# Editing a nanobody against a DUF488 domain-containing protein

Target, a DUF488 domain-containing protein from Alcaligenaceae: MTDVRIKRVYEEPTHTDGFRVLVDRLWPRGVRKEDLPHDLWCKALAPSPDLRRWFGHKADHWDKFRDAYQHELNATDKQQAMQDLAKQAANAGYRRITLLYAARDPKLNHAVILATVLRHHVLAD

Starting nanobody (VHH): QLQLVESGGGLVQAGGSMRLSCAASRNIRKYTVGWHRQAPGKQRELVAKIYRKTPLYADSVKGRFTISRDNTKNTVYLQMNSLKVEDTAVYYCAATRPGSIPVYWGQGTQVTVSS

This is the structural model for those sequences.
């Protein structure tokens, strides 16, 4: 059974991170591509640009952001992308997926939501 | 299509050293390359992986094993020192590339550590 965790891109990588997947649409500020260990960059699962811009990391927008992002993730192509991600991690020999994100707030960020949704996909397998 | 061939396994006494090689059929500069192992009756586990120049090690092998790559030879090495009986396993090389779906595996090489 595949475990799903989140980790900020600026935190120290460890071998227990398993399959490391960047889930931001834009590359993180201040990090060179050669300096961020990652197994996959999955832009497809990041929030749409308009939704990310509207949210703006404003706490009073969180509930509506969560609902809108969950709605985006219900699209058939997003559901397939999550299934493909889970298969790819398993095929690479990992039992953990760590979603990498750059946002400062450890609770109010899209990776928290994505991890919850992705867990349902890996359990349904 | 990337082909990986492991070599260097065999029998060694506890406390000894061994070097495994993973030769790739093409340039692996942009690949994450890792060594996984599977002992009888156990699940396959990550031993070490290297992304560009950054290695990551399982806690059980830190300080004893070193992963390195030579991109001019398209080869990744696992230097294993201070070997223990519990290091006995089939060792597999695996390669992944960010932005690409296929995962490539070698055939495995047996490492047996005798007391």
């Amino acid at each position: 059974m595949t475990d799903v965790r989140i980790k900020r891109v600026y935190e120290e990588p460890t071998h227990t991170d398993g399959f490391r997947v960047l889930v931001d649409r834009l590359w993180p500020r201040g990090v060179r591509k050669e300096d961020l260990p990652h197994d996959l960059w999955c832009k497809a699962l990041a929030p749409s640009p308009d939704l990310r811009r509207w949210f703006g990391h404003k706490a009073d927008h969180w509930d509506k952001f969560r609902d809108a992002y969950q709605h985006e993730l219900n699209a058939t192509d997003k559901q397939q992308a999550m299934q493909d991600l889970a298969k790819q991690a398993a095929n690479a020999g990992y039992r953990r997926i760590t979603l990498l994100y750059a946002a400062r707030d450890p609770k109010l960020n899209h990776a928290v939501i994505l991890a919850t949704v992705l867990r349902h996909h890996v359990l349904a397998d | 299509q990337l082909q990986l061939v492991e070599s260097g396994g065999g029998l060694v006494q506890a406390g000894g050293s061994m070097r495994l090689s993973c030769a790739a059929s093409r340039n692996i500069r942009k690949y994450t390359v890792g060594w996984h192992r599977q002992a009888p009756g156990k699940q396959r586990e990550l031993v070490a992986k290297i992304y560009r120049k950054t290695p990551l090690y399982a806690d059980s092998v830190k300080g004893r094993f070193t992963i390195s790559r030579d991109n001019t030879k398209n080869t990744v090495y696992l230097q294993m020192n201070s070997l223990k009986v519990e290091d006995t396993a089939v060792y597999y090389c695996a390669a992944t590339r960010p932005g690409s779906i296929p995962v490539y595996w070698g055939q495995g090489t047996q490492v047996t550590v005798s007391s």

Numbering is sequential along each chain and follows no antibody scheme. All structures and binding outcomes here are computed, and none has been tested experimentally.

In the starting model, the binder's CDR2 lies against target Pro13 to His15 and Lys33 to Asp39. CDR3 reaches from target His38 to the helix bearing Gln88, Asn91 and Ala92, while framework residues meet the end of that helix and target Tyr94 and Arg95. Each round edits the parent sequence, meaning the best design so far, and is compared with it.

## 1. Y57Q+A58T

In CDR2, the backbone of Tyr57 hydrogen-bonds to target His15, and Ala58 rests against the same histidine. The Y57Q+A58T variant's predicted affinity decreases, so the parent sequence stays.

Thr58 takes over the backbone bond, Gln57 only grazes target Glu12 and Pro13, and binder Pro98 loses contact with target His38 and Asp39. The binder appears to shift, though neither edit can be singled out.

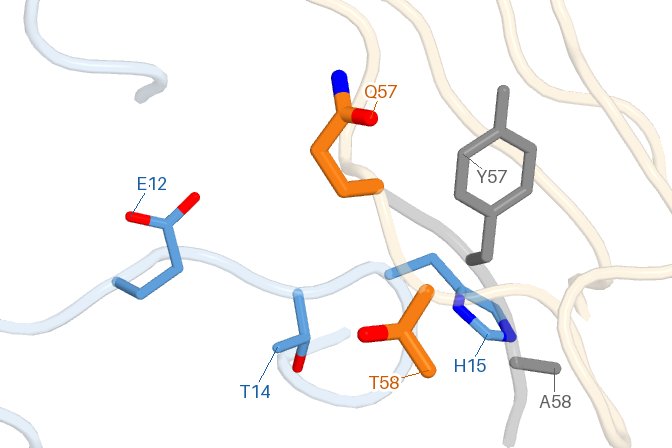
A58T and Y57Q near target Glu12, Thr14 and His15, with the old binder laid onto the new pose; old side chains are gray, new ones orange and target residues blue. The close-ups each come from a single predicted structure, whose polar contacts are dashed; only those that persist from model to model count as bonds in the text.

## 2. R52H+A58S

Arg52 in CDR2 lies against target Glu34, and Ala58 against target His15. With R52H+A58S, the binder is expected to bind about as tightly, and the edits are not kept. Both replacements preserve those contacts, suggesting that Glu34 does not need a fully charged partner.

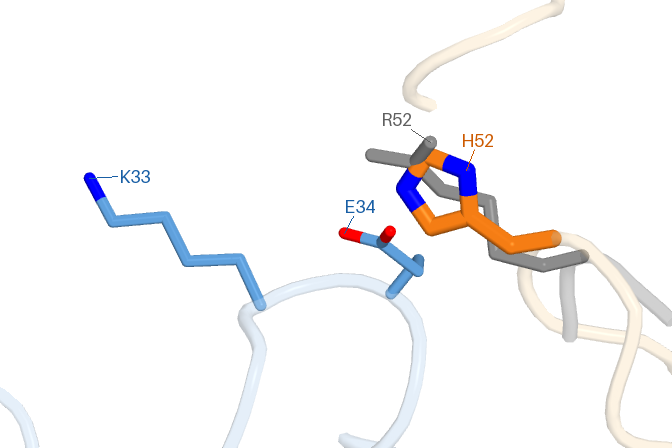
R52H beside target Lys33 and Glu34.

## 3. L56D+P98I

Leu56 in CDR2 covers target Pro13 and Thr14, while Pro98 in CDR3 sits on target His38, Asp39 and Leu40. Bottom line on L56D+P98I: much poorer predicted binding.

The binder docks differently, with Asp56 finding no stable partner and Ile98 landing near target Leu73 and Val117. Replacing a hydrophobic contact with a charge may be costly, but the proline is lost at the same time. Both edits are dropped.

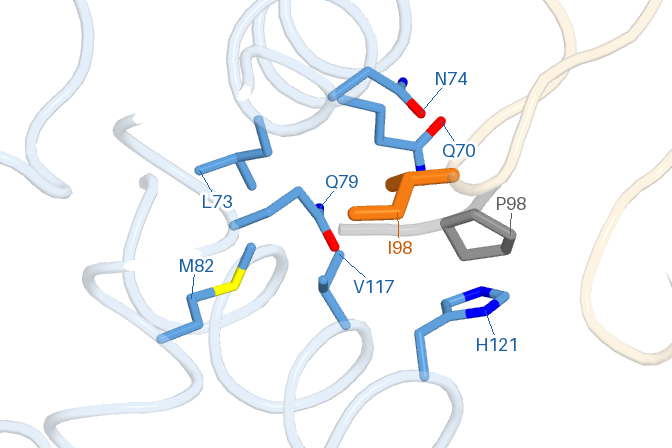
P98I among target Gln70, Leu73, Asn74, Val117 and His121, with the old binder laid onto the new pose.

## 4. Y51H

Tyr51 in CDR2 hydrogen-bonds to the backbone of target Lys33 and contacts Glu34, Leu36, Pro37 and His38. The Y51H variant's computed affinity decreases, so tyrosine stays.

His51 keeps Pro37 and His38 and bonds to the latter's backbone, but no longer reaches Lys33, Glu34 or Leu36. The smaller ring probably covers too little of this stretch.

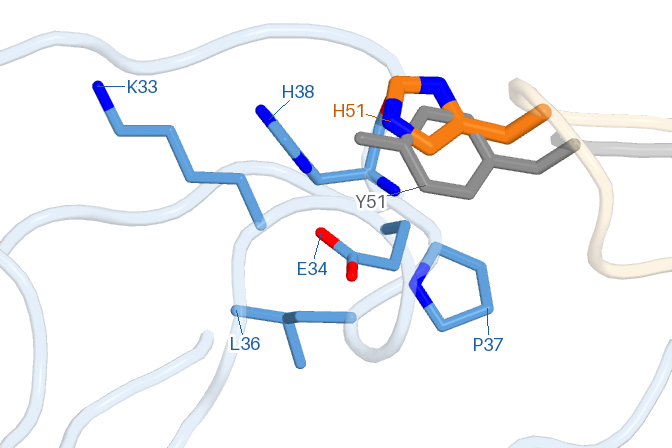
Y51H with target Lys33, Glu34, Leu36, Pro37 and His38.

## 5. Y51H+A58G

Binder Tyr51 spans target Lys33 to His38, and binder Ala58 touches target His15. With Y51H+A58G, the binder is expected to bind far less tightly, and the pair is discarded.

No reliable bound arrangement emerges. Since this fares worse than Y51H alone, glycine seems to add a cost, perhaps by removing a methyl group and loosening the backbone.

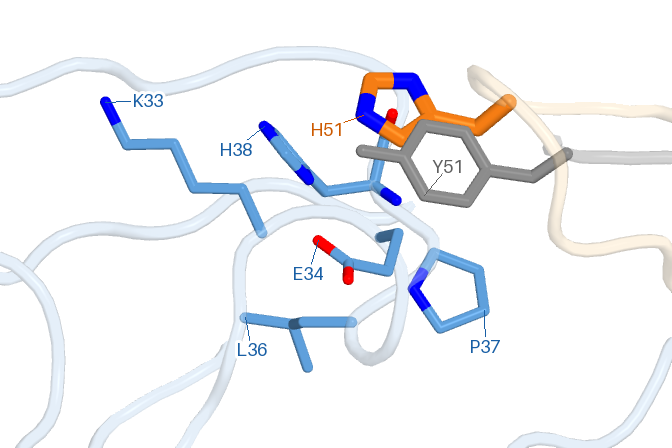
Y51H alongside target Lys33, Glu34 and Leu36 to His38.

## 6. T54Y+P98S

Thr54 in CDR2 leans on target Pro37, and binder Pro98 on target His38 to Leu40. The prediction for T54Y+P98S is much poorer binding, and the parent sequence stands.

Tyr54 keeps Pro37 and hydrogen-bonds to target Asp35, while Ser98 bonds to His38. Elsewhere, binder Ala58 loses target His15 and binder Val103 loses target Asn91. The new bonds may come at the expense of overall fit, but this round cannot separate the edits.

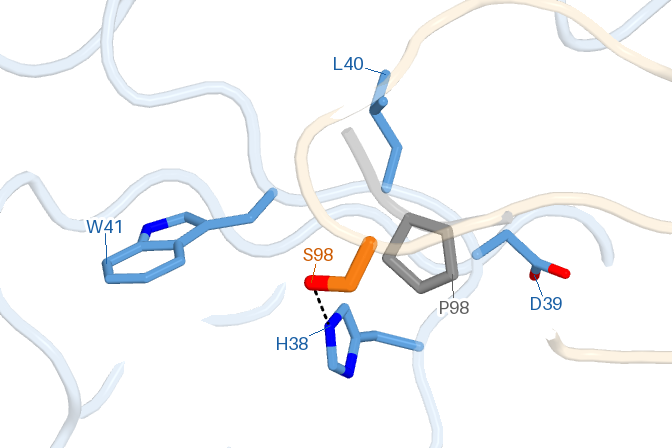
P98S next to target His38, Asp39, Leu40 and Trp41.

## 7. K49T+P98I

Lys49 in CDR2 forms a salt bridge with target Asp39 and hydrogen-bonds to target Tyr94 and the Gly18 backbone. Binder Pro98 lies along target His38 to Leu40. The K49T+P98I variant's modeled affinity falls sharply, and it is set aside.

The model finds no convincing placement. Threonine is too short to replace lysine's bonds and carries no charge, a plausible cause, although Ile98 may contribute.

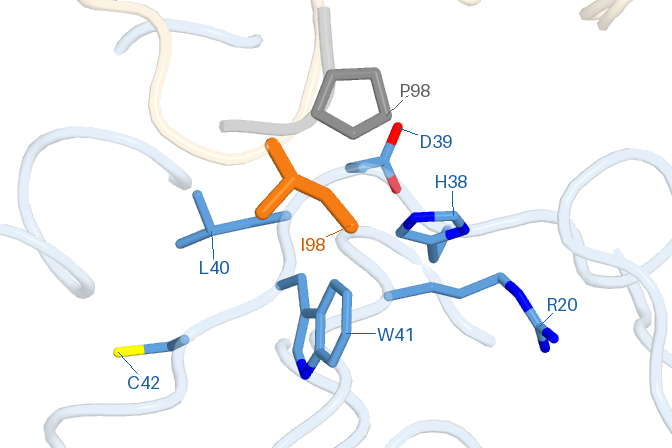
P98I near target Arg20 and His38 to Cys42, with the variant laid onto the earlier design's pose.

## 8. T32K+Y57L

Thr32 in CDR1 only brushes target His38 and Asp39, and binder Tyr57 bonds through its backbone to target His15. With T32K+Y57L, the binder is expected to bind less tightly, so neither edit is kept.

Lys32 reaches Asp39, but Leu57 lacks the backbone bond. Binder Tyr51 also trades target Lys33, Glu34 and Leu36 for Asp39, possibly because the long lysine disturbs its seating.

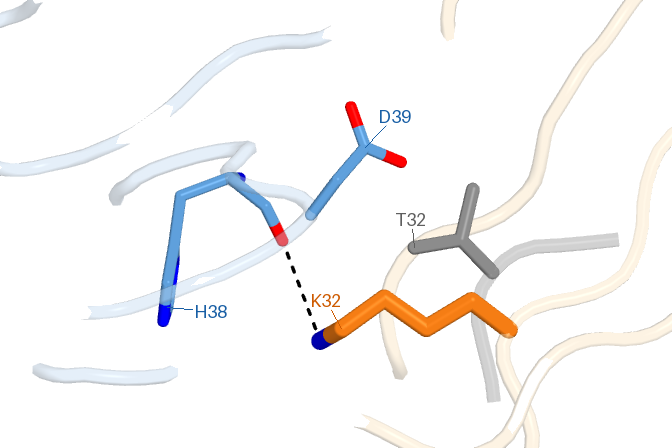
T32K facing target His38 and Asp39.

## 9. L56I+I101F

Binder Leu56 contacts target Pro13 and Thr14, and Ile101 in CDR3 makes a backbone hydrogen bond to target Gln88. Bottom line on L56I+I101F: improved predicted binding. This variant becomes the parent sequence.

Ile56 extends its reach to target His15 and Pro37. Phe101 keeps the backbone bond and lies against target Asp84 and Gln88. Better surface coverage by either or both probably outweighs the loss of binder Tyr57's bond to His15.

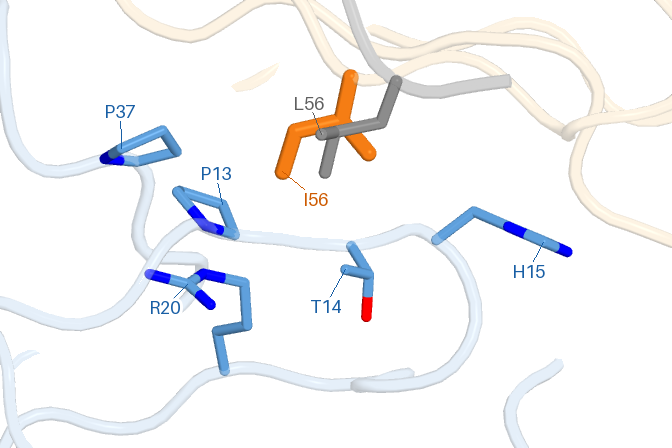
L56I among target Pro13, Thr14, His15, Arg20 and Pro37.

## 10. T32H

In the new parent sequence, binder Thr32 hydrogen-bonds to the backbone of target His38. The T32H variant's predicted affinity decreases greatly, so threonine stays.

His32 makes the same bond, but binder Lys49 loses the target Gly18 backbone, binder Thr54 loses the Glu34 backbone, and binder Tyr51 moves from Leu36 toward Asp39. As with Lys32, a larger side chain seems to unsettle CDR2.

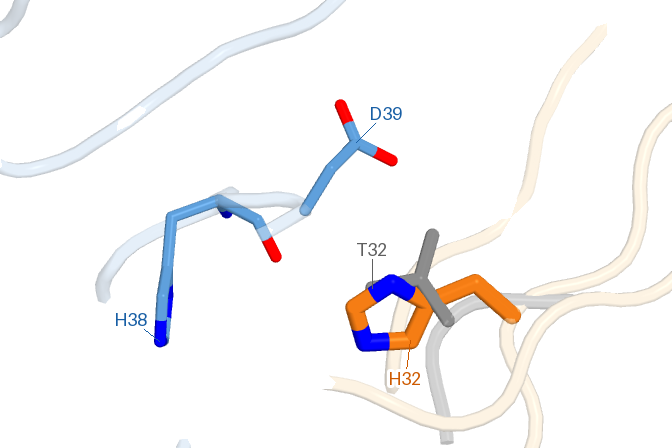
T32H beside target His38 and Asp39.

## 11. Y57L

Binder Tyr57 now has only marginal contact with target His15. With Y57L, the binder is expected to bind about as tightly, and the parent sequence is unchanged.

Leu57 is equally peripheral, so the ring appears dispensable. This points toward T32K as the problem in round 8, although position 57 then had a backbone bond to lose.

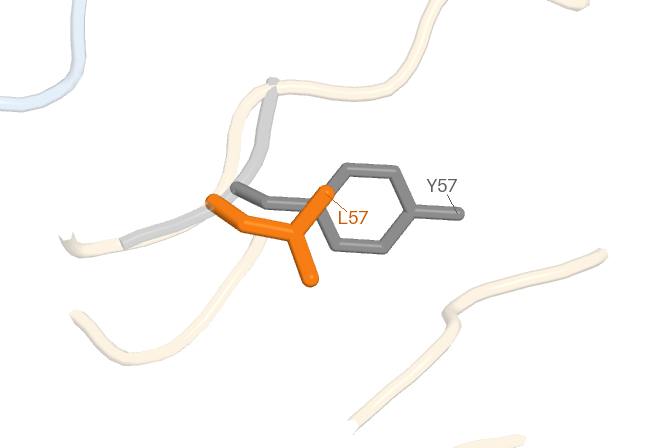
Y57L, with no target residue close enough to be drawn.

## 12. P98S+G99T

Binder Pro98 rests on target His38 to Leu40 and now shares a backbone-to-backbone hydrogen bond with target Trp41. Its neighbor Gly99 has no consistent target contact. The prediction for P98S+G99T is improved binding, and both edits are carried forward.

Ser98 keeps the Trp41 bond and adds one to His38, while Thr99 still finds no steady partner. The serine's bond may help, or threonine may stiffen the loop. Serine is tolerated here, which casts suspicion on T54Y in round 6.

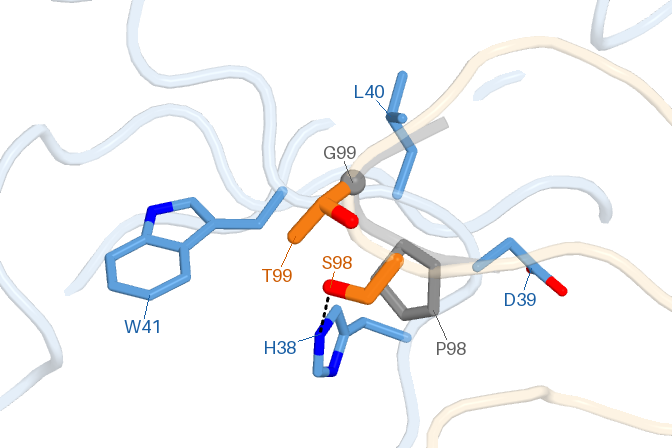
P98S and G99T by target His38, Asp39, Leu40 and Trp41.

## 13. K49T+Y51L

Binder Lys49 links target Gly18, Asp39 and Tyr94, while binder Tyr51 lies on target Pro37 and His38. The K49T+Y51L variant's computed affinity drops steeply, and it is discarded.

No dependable complex is predicted. Removing the salt bridge and the aromatic ring together likely leaves CDR2 without an anchor.

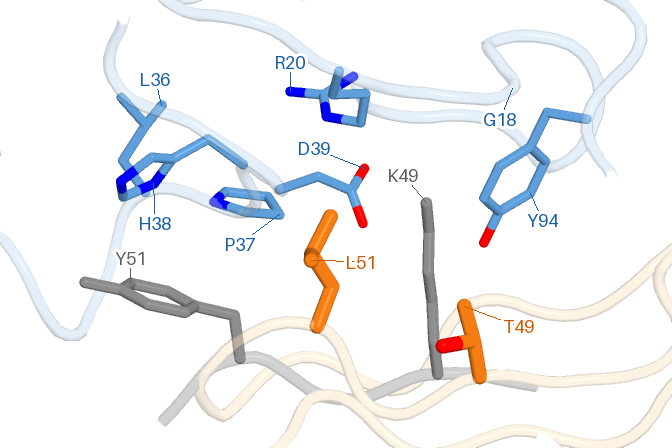
Y51L and K49T with target Gly18, Arg20, Leu36 to Asp39 and Tyr94.

## 14. S98I+V103Y

In CDR3, Ser98 bonds to target His38 and Trp41, and Val103 fits against target Gln88, Asn91 and Ala92. With S98I+V103Y, the binder is expected to bind far less tightly, so the parent sequence stays.

Ile98 retains the Trp41 bond but loses the one to His38. Tyr103 reaches target Phe19, while binder Ser100 loses its bond to Gln88 and CDR2 gives up some contact with target Thr14 and His15. Added bulk at either position may displace the binder.

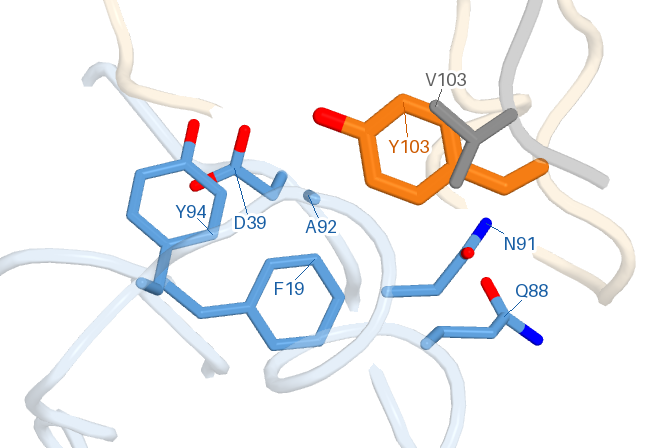
V103Y among target Phe19, Asp39, Gln88, Asn91, Ala92 and Tyr94.

## 15. P102D

Pro102 in CDR3 only skims target Gln88. Bottom line on P102D: improved modeled binding, and the edit joins the parent sequence.

Asp102 hydrogen-bonds to Gln88 through its backbone. Binder Thr96 gains a bond to target Asp39, and binder Tyr51 regains target Lys33 and Leu36. Proline lacks a backbone NH and restricts the chain, so its removal may matter more than the added charge.

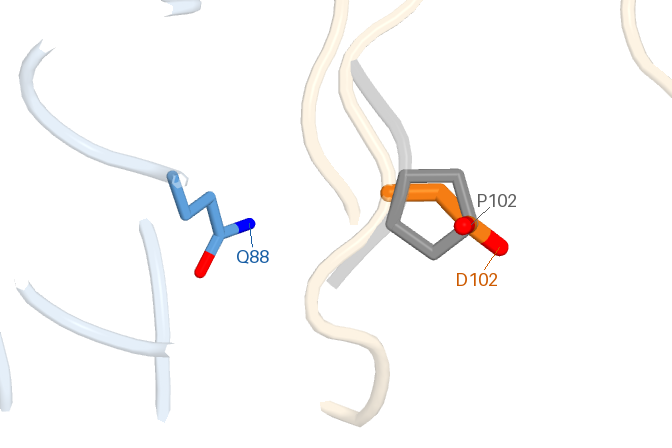
P102D next to target Gln88.

## 16. R52S+D102G

Binder Arg52 touches target Glu34, and the backbone of binder Asp102 bonds to target Gln88. The R52S+D102G variant's predicted affinity is roughly maintained, and the edits are not adopted.

Ser52 and Gly102 preserve both interactions, although binder Tyr51 and Ser100 lose hydrogen bonds. Glycine's ability to stand in supports a backbone role for position 102.

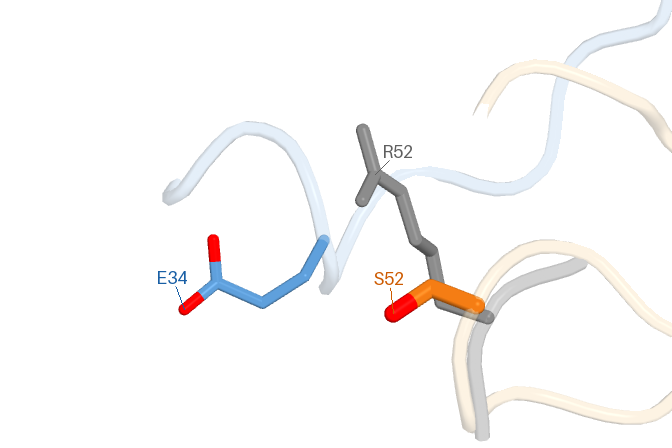
R52S beside target Glu34.

## 17. Y51R+D102S

Binder Tyr51 stretches from target Lys33 to His38, and binder Asp102 holds its backbone bond to target Gln88. With Y51R+D102S, the binder is expected to bind much less tightly, and both edits are dropped.

The placement is too uncertain to read contacts from. Because position 102 accepts glycine, the likelier cause is exchanging a flat ring for flexible, charged arginine at 51.

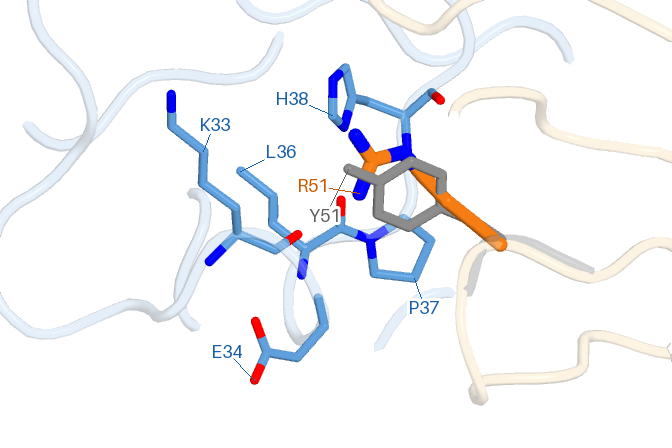
Y51R near target Lys33, Glu34 and Leu36 to His38, with the variant laid onto the earlier design's pose.

## 18. R52K+Y57L

Binder Arg52 contacts target Glu34, while binder Tyr57 hardly reaches target His15. The prediction for R52K+Y57L is essentially unaffected binding, so the parent sequence stands.

Lys52 touches target Lys33 as well as Glu34, and Leu57 stays at the margin. Binder Tyr51 loses target Lys33 and Leu36 without evident cost. Both edited positions again look permissive.

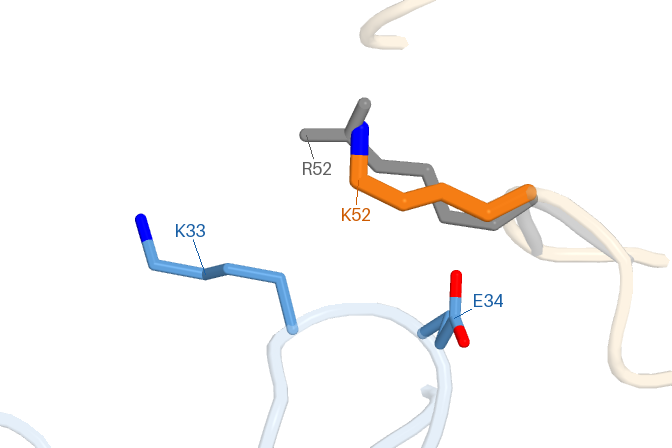
R52K with target Lys33 and Glu34.

## The best design and what the target favors

The best design carries L56I+P98S+G99T+I101F+P102D: QLQLVESGGGLVQAGGSMRLSCAASRNIRKYTVGWHRQAPGKQRELVAKIYRKTPIYADSVKGRFTISRDNTKNTVYLQMNSLKVEDTAVYYCAATRSTSFDVYWGQGTQVTVSS

It is predicted to bind far better than the starting nanobody, and its interface is modeled with confidence.

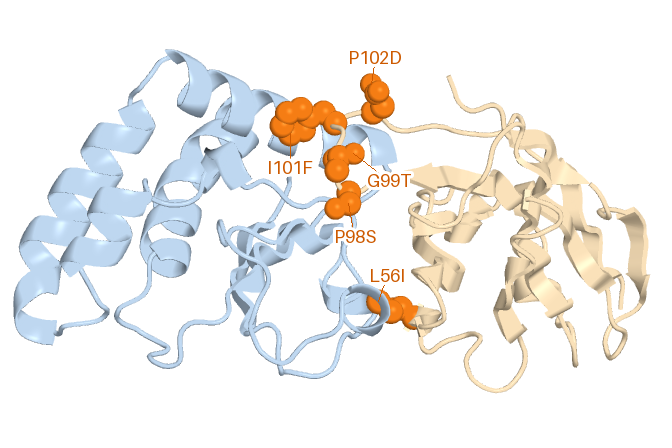
The whole final complex, with the target pale blue, the binder pale orange and side chains that differ from the start as orange spheres.

In CDR2, the predictions favor lysine at 49 to join target Asp39, Gly18 and Tyr94, and tyrosine at 51 to cover target Pro37 and His38. Only the tyrosine is tested by a lone edit. They also favor a hydrophobic residue such as isoleucine at 56, and compact side chains at 54, 58 and CDR1 position 32. Binder positions 52 and 57 tolerate several substitutions.

In CDR3, the favored design has serine at 98, bonding to target His38 and the Trp41 backbone, and a proline-free stretch from 100 to 102 whose backbone engages target Gln88. Binder Phe101 and Val103 supply aromatic and compact hydrophobic surfaces along that helix. Framework His36, Gln43, Leu46 and Trp105, never varied here, complete the interface around target Asn91 to Arg95.

The predictions disfavor lysine or histidine at binder position 32 and every replacement tried for Tyr51. Variants containing Thr49, Tyr54, Asp56, Gly58, Ile98 or Tyr103 also fare much worse, though each is seen only with another edit. Overall, the models favor added contacts that leave CDR2 and CDR3 seated together on the target.